Designing a nanobody against a molybdopterin synthase subunit

The target is the molybdopterin synthase sulfur carrier subunit from Bacillaceae: MNRILFFAGLKEQIGEGEWSFDAAGLTVEDLKETVRQEFGVEQVMTSMTAVNEEFAQKETIVKEGDTIAFIPPVSGG

The starting nanobody, numbered sequentially along its chain, is: QVQLVESGGGLVQAGGSLRLSCAASGFTVSSHVMYWYRQAPGKEREWVAAISASSGSTEYADSVKGRFTISRDNAKNTVYLQMNSLKPEDTAVYYCYVYVDGEYWGQGTQVTVSA

Predicted complex (target, then binder):
């Protein structure tokens, strides 16, 4: 199970700042697509990603227990 | 108790420089991604820069890339934002931010850039 954190405009658009979801085995890119589909938010696709407090690339594979943070580059609504 | 205190804001002419400080307590700055945000009058709060935990890798919003530098001093438990080539568009209250067991914001420091 993973903790997925949404910051700034993502938090406002989604209506919550944290989501529990089993993303183990997905790449960061796959997880972004999942979030986009689940919540209808395009901004996640251009967001910066941190995995366990380190910046991650789109190819990074999420592991069980990882905390993932999405930080959008702009404050848009 | 987690606490963030920003300082270093002020009035500066366009093209000038300022260095902001974020003094942290209640957690270790090198253990968490540390963020700078800003909020201009009538606008939503926007992300500006971030520094990762152990590696200290940095990321910047496109609007400030090449002009702003985030850094930290682990001995002082303090994060900095060096702002160069300031523009009137950079006028905002600048906030330090961290997620530890929840979200924590500083009270902010005003930066005003005059033409």

All structures and effects on binding described here come from computer modelling and have not been measured.

What happens when the starting nanobody receives H32F in CDR1 and Y97W in CDR3? Predicted binding is stronger. The binder's His32 only grazes the target's Glu53, whereas Phe32 rests against it. Trp97 keeps the old tyrosine's contact with the target's Phe7 and offers it a broader aromatic face. Either substitution could be responsible, and the variant carrying both becomes the baseline.

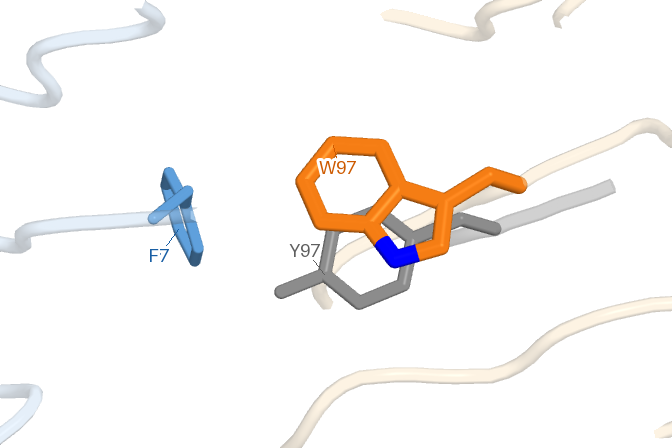
Y97W beside the target's Phe7, with the old side chain in gray, the new one in orange and target residues in blue. The close-ups each come from a single predicted structure, whose polar contacts are dashed; only those that persist from model to model count as bonds in the text.

How does Y35L, in CDR1, compare with this baseline? Predicted affinity is much higher. Like the tyrosine, Leu35 touches the target's Met48 and Ile71, but the binder's Ala50 now also reaches Met48, and its Trp97 reaches Ile71. A smaller, wholly nonpolar side chain probably lets its neighbors settle closer to this hydrophobic patch. Leu35 is carried forward.

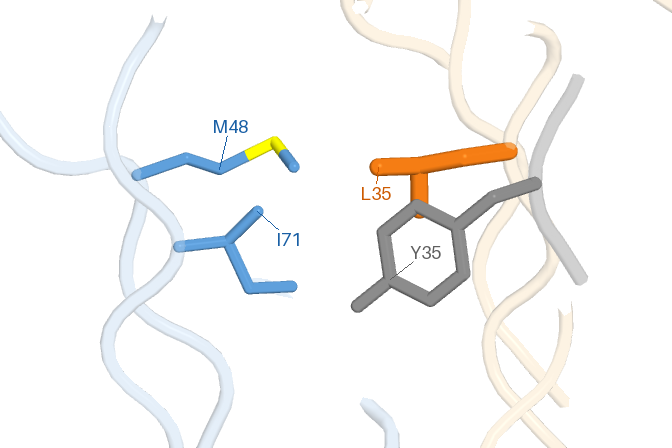
Y35L with the target's Met48 and Ile71.

What about F32L together with A50P in CDR2? The pair is predicted to impair binding severely. Leu32 hardly reaches the target's Glu53, where Phe32 made contact. Pro50 still meets the target's Met48 and Phe55, but the binder's Leu35 loses Ile71 and its Ser52 no longer packs against Glu54. Proline may distort the start of CDR2, though the two effects cannot be separated here.

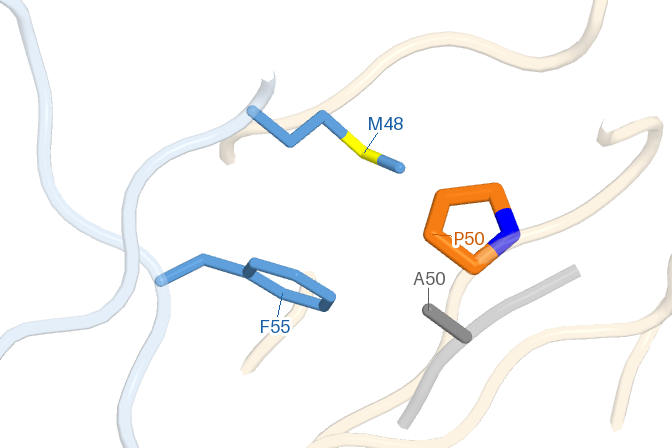
A50P with the target's Met48 and Phe55.

How does the binder respond to S55H in CDR2 and E103F in CDR3? It is predicted to bind far worse. His55 retains the serine's hydrogen bonding to the target's Glu54 and adds packing. Phe103 lies against the target's Phe7, Lys11 and Gly17, but cannot form the glutamate's salt bridge with Lys11. Losing that charge pair is a plausible cost, as is the loss of a backbone hydrogen bond between the binder's Trp47 and the target's Pro73.

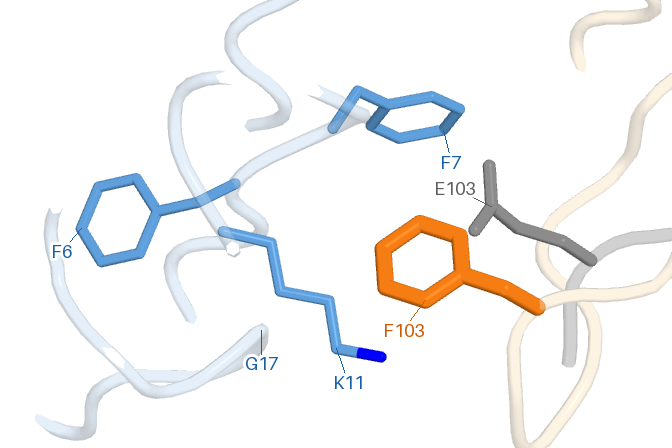
E103F among the target's Phe6, Phe7, Lys11 and Gly17.

What follows from L35I in CDR1 with S54H in CDR2? This combination is predicted to improve binding. Ile35 keeps the leucine's contact with the target's Ile71 but leaves Met48, and His54 only brushes the target's Glu54, giving up the backbone hydrogen bond that Ser54 made. These lost contacts do not explain the gain. Both substitutions join the baseline.

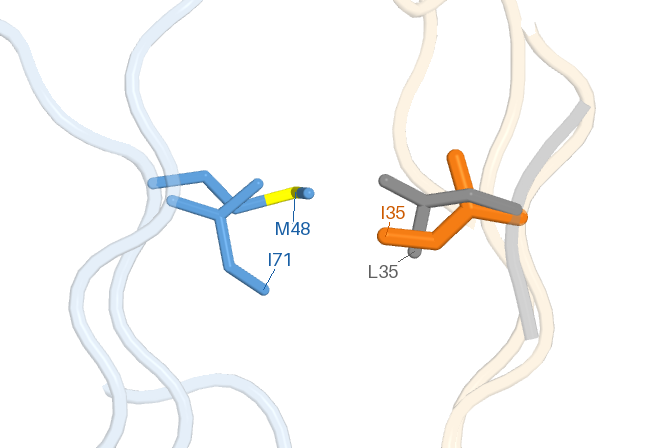
L35I with the target's Met48 and Ile71.

What if I35M is combined with E59F in CDR2? Predicted binding is much weaker. Met35 reaches the target's Phe55 as well as Ile71, while Phe59 keeps Phe55 but loses the glutamate's contact with Met48. Nearby, the binder's Ser52 trades its hydrogen bond to Glu54 for one to the backbone of Phe55. The longer or bulkier side chains may push CDR2 out of place.

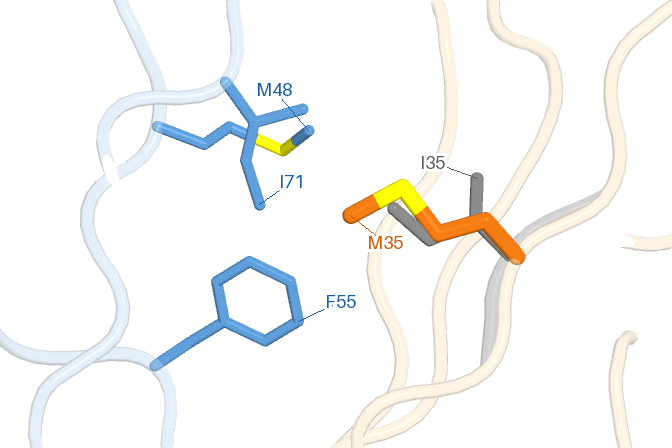
I35M with the target's Met48, Phe55 and Ile71.

How do the adjacent CDR2 substitutions I51F and S52V fare? Predicted affinity falls sharply, and the variant cannot be placed reliably on the target. In the baseline, Ile51 scarcely meets the target's Phe55, but Ser52 packs against Glu54 and Phe55 and hydrogen-bonds to Glu54. Valine has no hydroxyl for that bond, and phenylalanine at 51 might also disturb the loop.

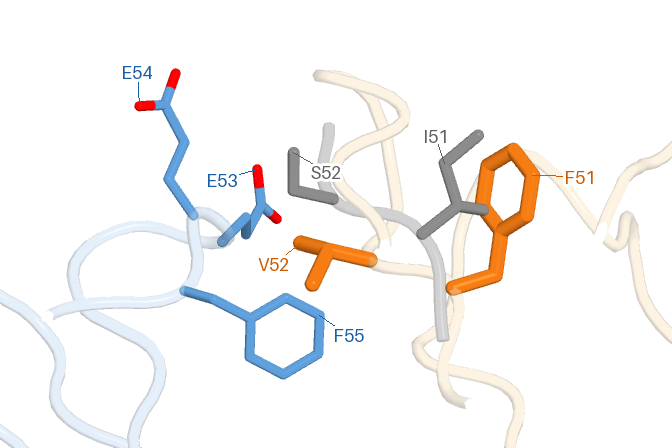
S52V and I51F near the target's Glu53, Glu54 and Phe55.

What is the effect of S55T in CDR2 with Y99E in CDR3? Binding is predicted to be far weaker. Thr55 preserves the serine's hydrogen bonding to the target's Glu54. Tyr99 covers the target's Leu5 and Phe7, whereas Glu99 keeps only Phe7 and brings a negative charge close to the target's Glu53. Lost hydrophobic contact and charge repulsion make position 99 the likelier cause.

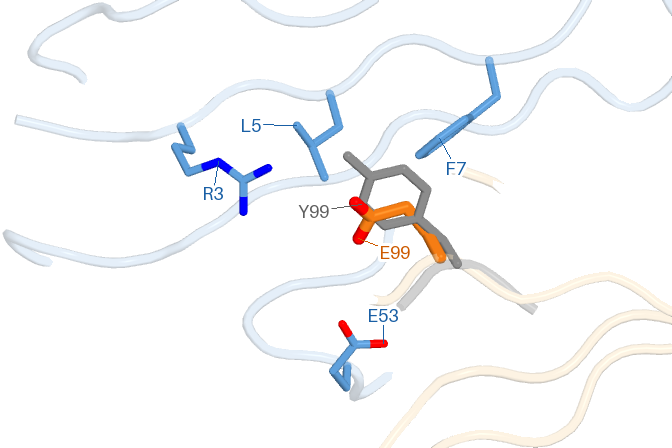
Y99E with the target's Arg3, Leu5, Phe7 and Glu53.

What happens with V33Y in CDR1 and S52K in CDR2? The variant is predicted to bind much worse, and no dependable bound arrangement emerges. The binder's Val33 and Ser52 both sit against the target's Phe55 and hydrogen-bond to Glu53 and Glu54, respectively. Although lysine might seem to suit these acidic residues, there may be too little room for one or both replacements.

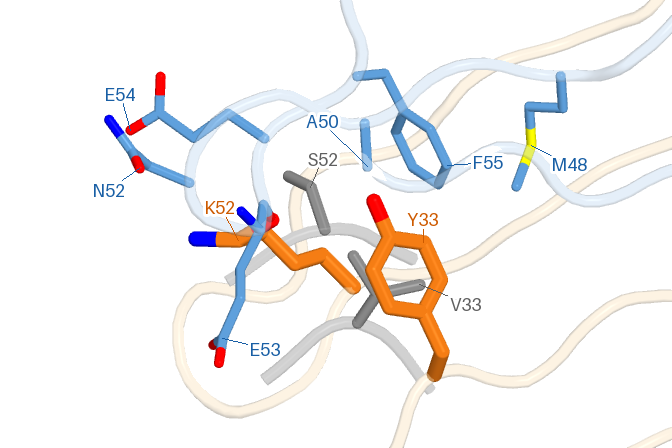
V33Y and S52K near the target's Met48, Glu53, Glu54 and Phe55.

How does CDR3 respond to W97Y and Y99H? Predicted affinity is lower. Tyr97 still touches the target's Phe7 and adds a hydrogen bond to the backbone of Ala8, while His99 keeps Leu5 and Phe7. The binder's Glu103, however, loses its contact with Phe7. Both new rings are smaller than those they replace and may cover this nonpolar surface less well.

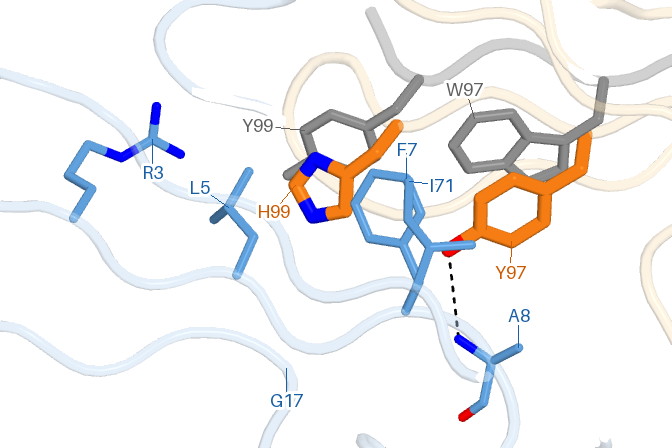
Y99H and W97Y near the target's Leu5, Phe7 and Ala8.

What comes of V33L in CDR1 with A53K in CDR2? Together they are predicted to impair binding greatly. Leu33 makes the same contacts as valine with the target's Glu53 and Phe55. Lys53 keeps the alanine's backbone pairing with Glu53 and adds a hydrogen bond to the backbone of the target's Asn52. The contacts leave the decline unexplained, though crowding is possible.

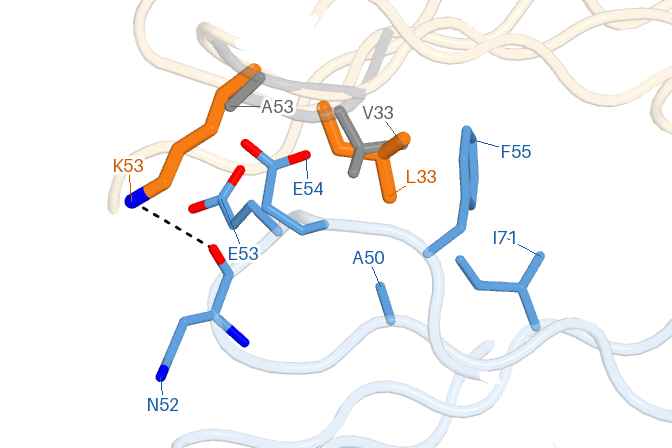
V33L and A53K near the target's Asn52, Glu53, Glu54 and Phe55.

And what about S31G with V33S, both in CDR1? Predicted binding weakens markedly. Gly31 gives up the serine's faint contact with the target's Glu53. Ser33 adds hydrogen bonding to Glu53 but loses the valine's packing against Glu53 and Phe55. This suggests that polar bonds are a poor exchange for nonpolar contact here, although glycine may also loosen the loop.

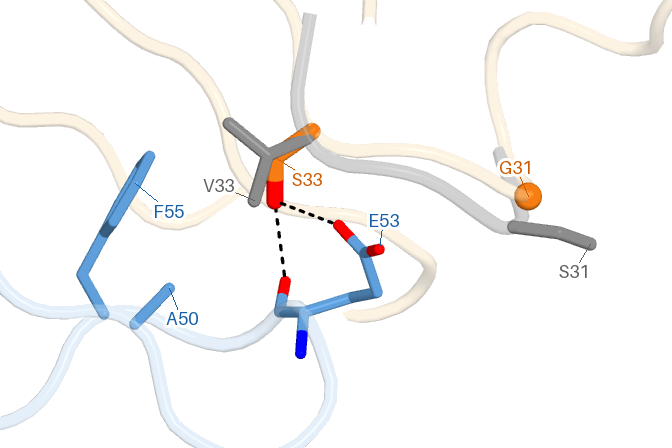
V33S and S31G near the target's Ala50, Glu53 and Phe55.

What does A50P do on its own? Predicted affinity is far lower. Pro50 touches the target's Met48 and Phe55 as alanine does, but the binder's framework residue Trp47 loses Met48. This time the cost belongs to proline alone, perhaps because its ring constrains the backbone and removes an amide hydrogen from the strand leading into CDR2.

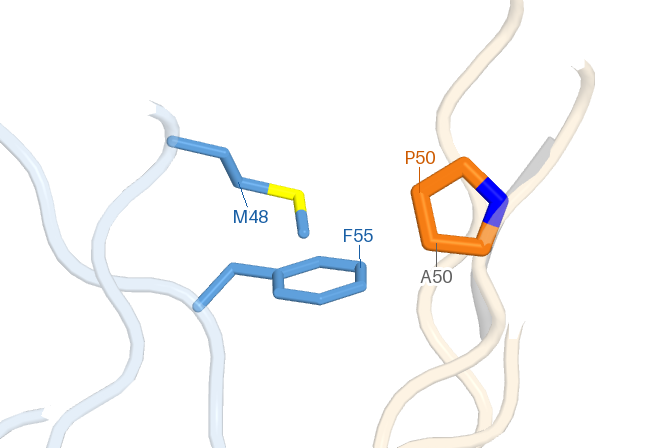
A50P beside the target's Met48 and Phe55.

How does F32P in CDR1 fare alongside S55K in CDR2? The variant is predicted to bind considerably worse. Phe32 only skims the target's Glu53 in the current baseline, and Pro32 makes no lasting contact. The binder's neighboring Val33 also loses its backbone hydrogen bond to Glu53, possibly because proline reshapes the loop. Lys55 keeps a backbone bond to the target's Glu54 but loses the one made by the serine hydroxyl.

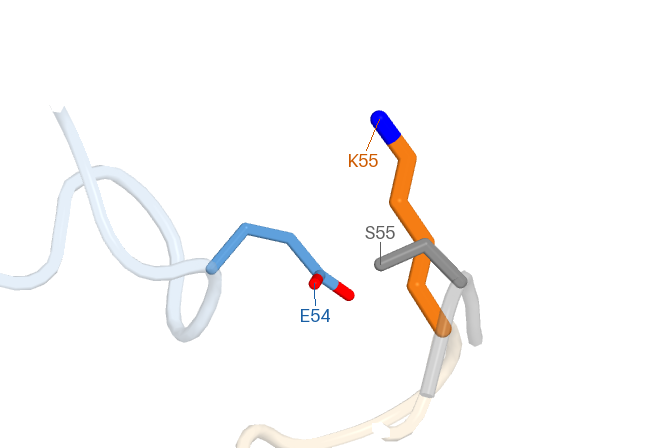
S55K beside the target's Glu54.

What is the result of A53V alone, in CDR2? This substitution is predicted to impair binding heavily. Val53 retains the alanine's backbone pairing and packing with the target's Glu53, and also touches Glu54. No lost contact accounts for the result. A branched side chain may simply be too bulky where the two backbones meet.

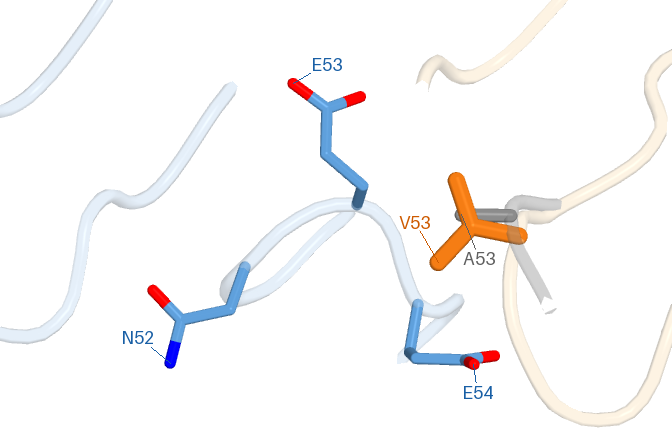
A53V with the target's Asn52, Glu53 and Glu54.

What happens when CDR2 takes A50F and I51V? Predicted binding is substantially weaker. Phe50 keeps the alanine's contacts with the target's Met48 and Phe55, while Val51 loses the isoleucine's marginal touch on Phe55. The binder's Val33 and Ser52 both stop packing against Phe55, and Ser52 loses its bond to Glu54. The large ring probably displaces these neighbors.

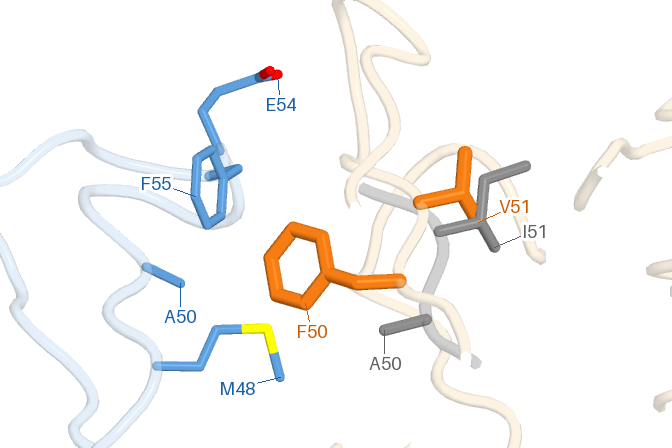
A50F and I51V near the target's Met48, Glu54 and Phe55.

How do S52R and A53N, also in CDR2, compare with the baseline? Predicted affinity drops steeply, and the binding position becomes uncertain. The binder's Ser52 and Ala53 normally lie tight against the target's stretch from Glu53 to Phe55, and larger side chains may not fit there. Every replacement of Ser52 has left the complex unresolved, though each came with a second substitution.

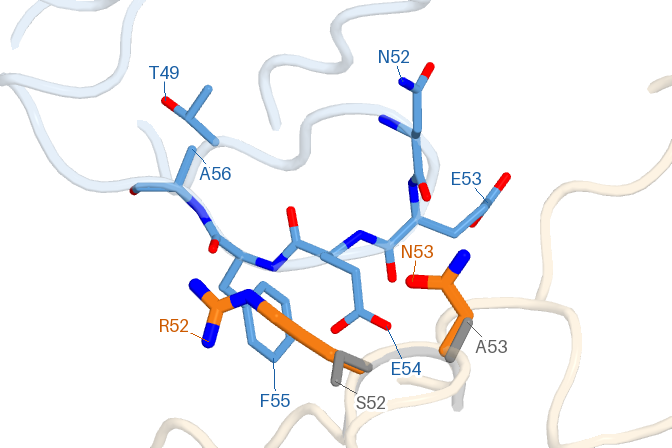
S52R and A53N, laid onto the baseline's pose, near the target's Asn52, Glu53, Glu54 and Phe55.

What if F32H and H54S restore the starting residues at these positions? Predicted binding is essentially unchanged. His32 grazes the target's Glu53 just as Phe32 does, and Ser54 regains the backbone hydrogen bond to the target's Glu54 that His54 lacks. Unless the two effects cancel, this suggests that the earlier gains came mainly from positions 35 and 97. The baseline is retained.

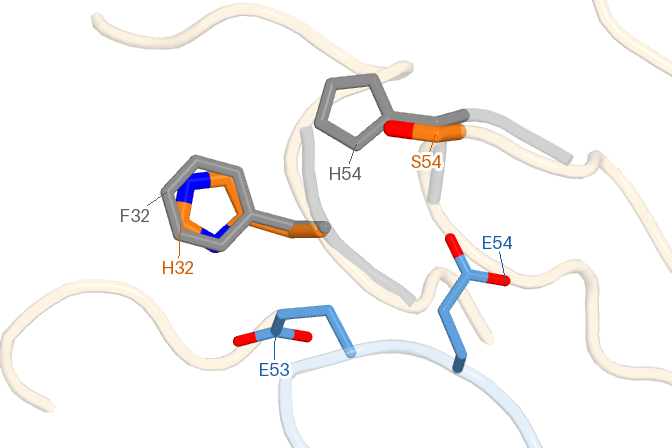
H54S and F32H with the target's Glu53 and Glu54.

The best design overall carries H32F, Y35I, S54H and Y97W. It has a confidently modelled interface and is predicted to bind far better than the starting nanobody. Its sequence is: QVQLVESGGGLVQAGGSLRLSCAASGFTVSSFVMIWYRQAPGKEREWVAAISAHSGSTEYADSVKGRFTISRDNAKNTVYLQMNSLKPEDTAVYYCWVYVDGEYWGQGTQVTVSA

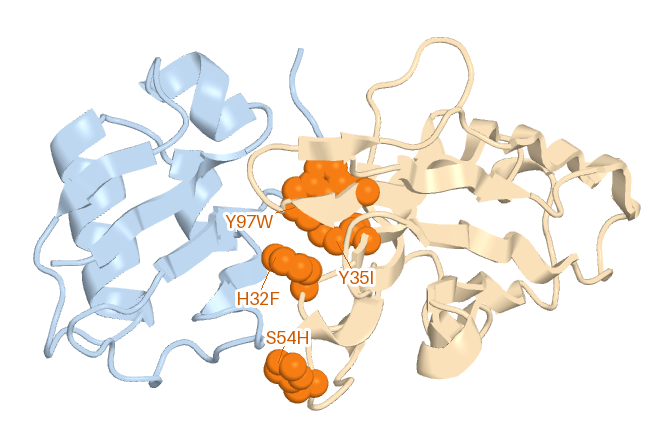
The final complex, with the target in pale blue, the binder in pale orange and side chains that differ from the start as orange spheres.

Against the target's hydrophobic strand surface, the predictions favor a branched aliphatic residue at binder position 35, facing Ile71, and large aromatics, Trp97 and Tyr99, over Phe7 and Leu5. The best design also keeps the binder's Glu103 paired with the target's Lys11, its Trp47 against Met48 and Pro73, and its Glu59 against Met48 and Phe55.

At the target's Glu53 to Phe55 loop, the predictions favor small side chains. The binder's Val33 and Ala50 pack against Phe55, Ala53 pairs its backbone with Glu53, and Ser52 and Ser55 offer hydroxyls to Glu54. Binder positions 32 and 54 appear more tolerant.

The clearest things to avoid in the binder are proline at 50 and valine at 53, each predicted to weaken binding by itself. Paired substitutions also argue against bulk at 33, 50 and 52, a negative charge at 99, and removing the charge at 103. Lysine or arginine facing the acidic loop brings no predicted benefit in any variant tried, which suggests that a close fit matters more there than opposite charge.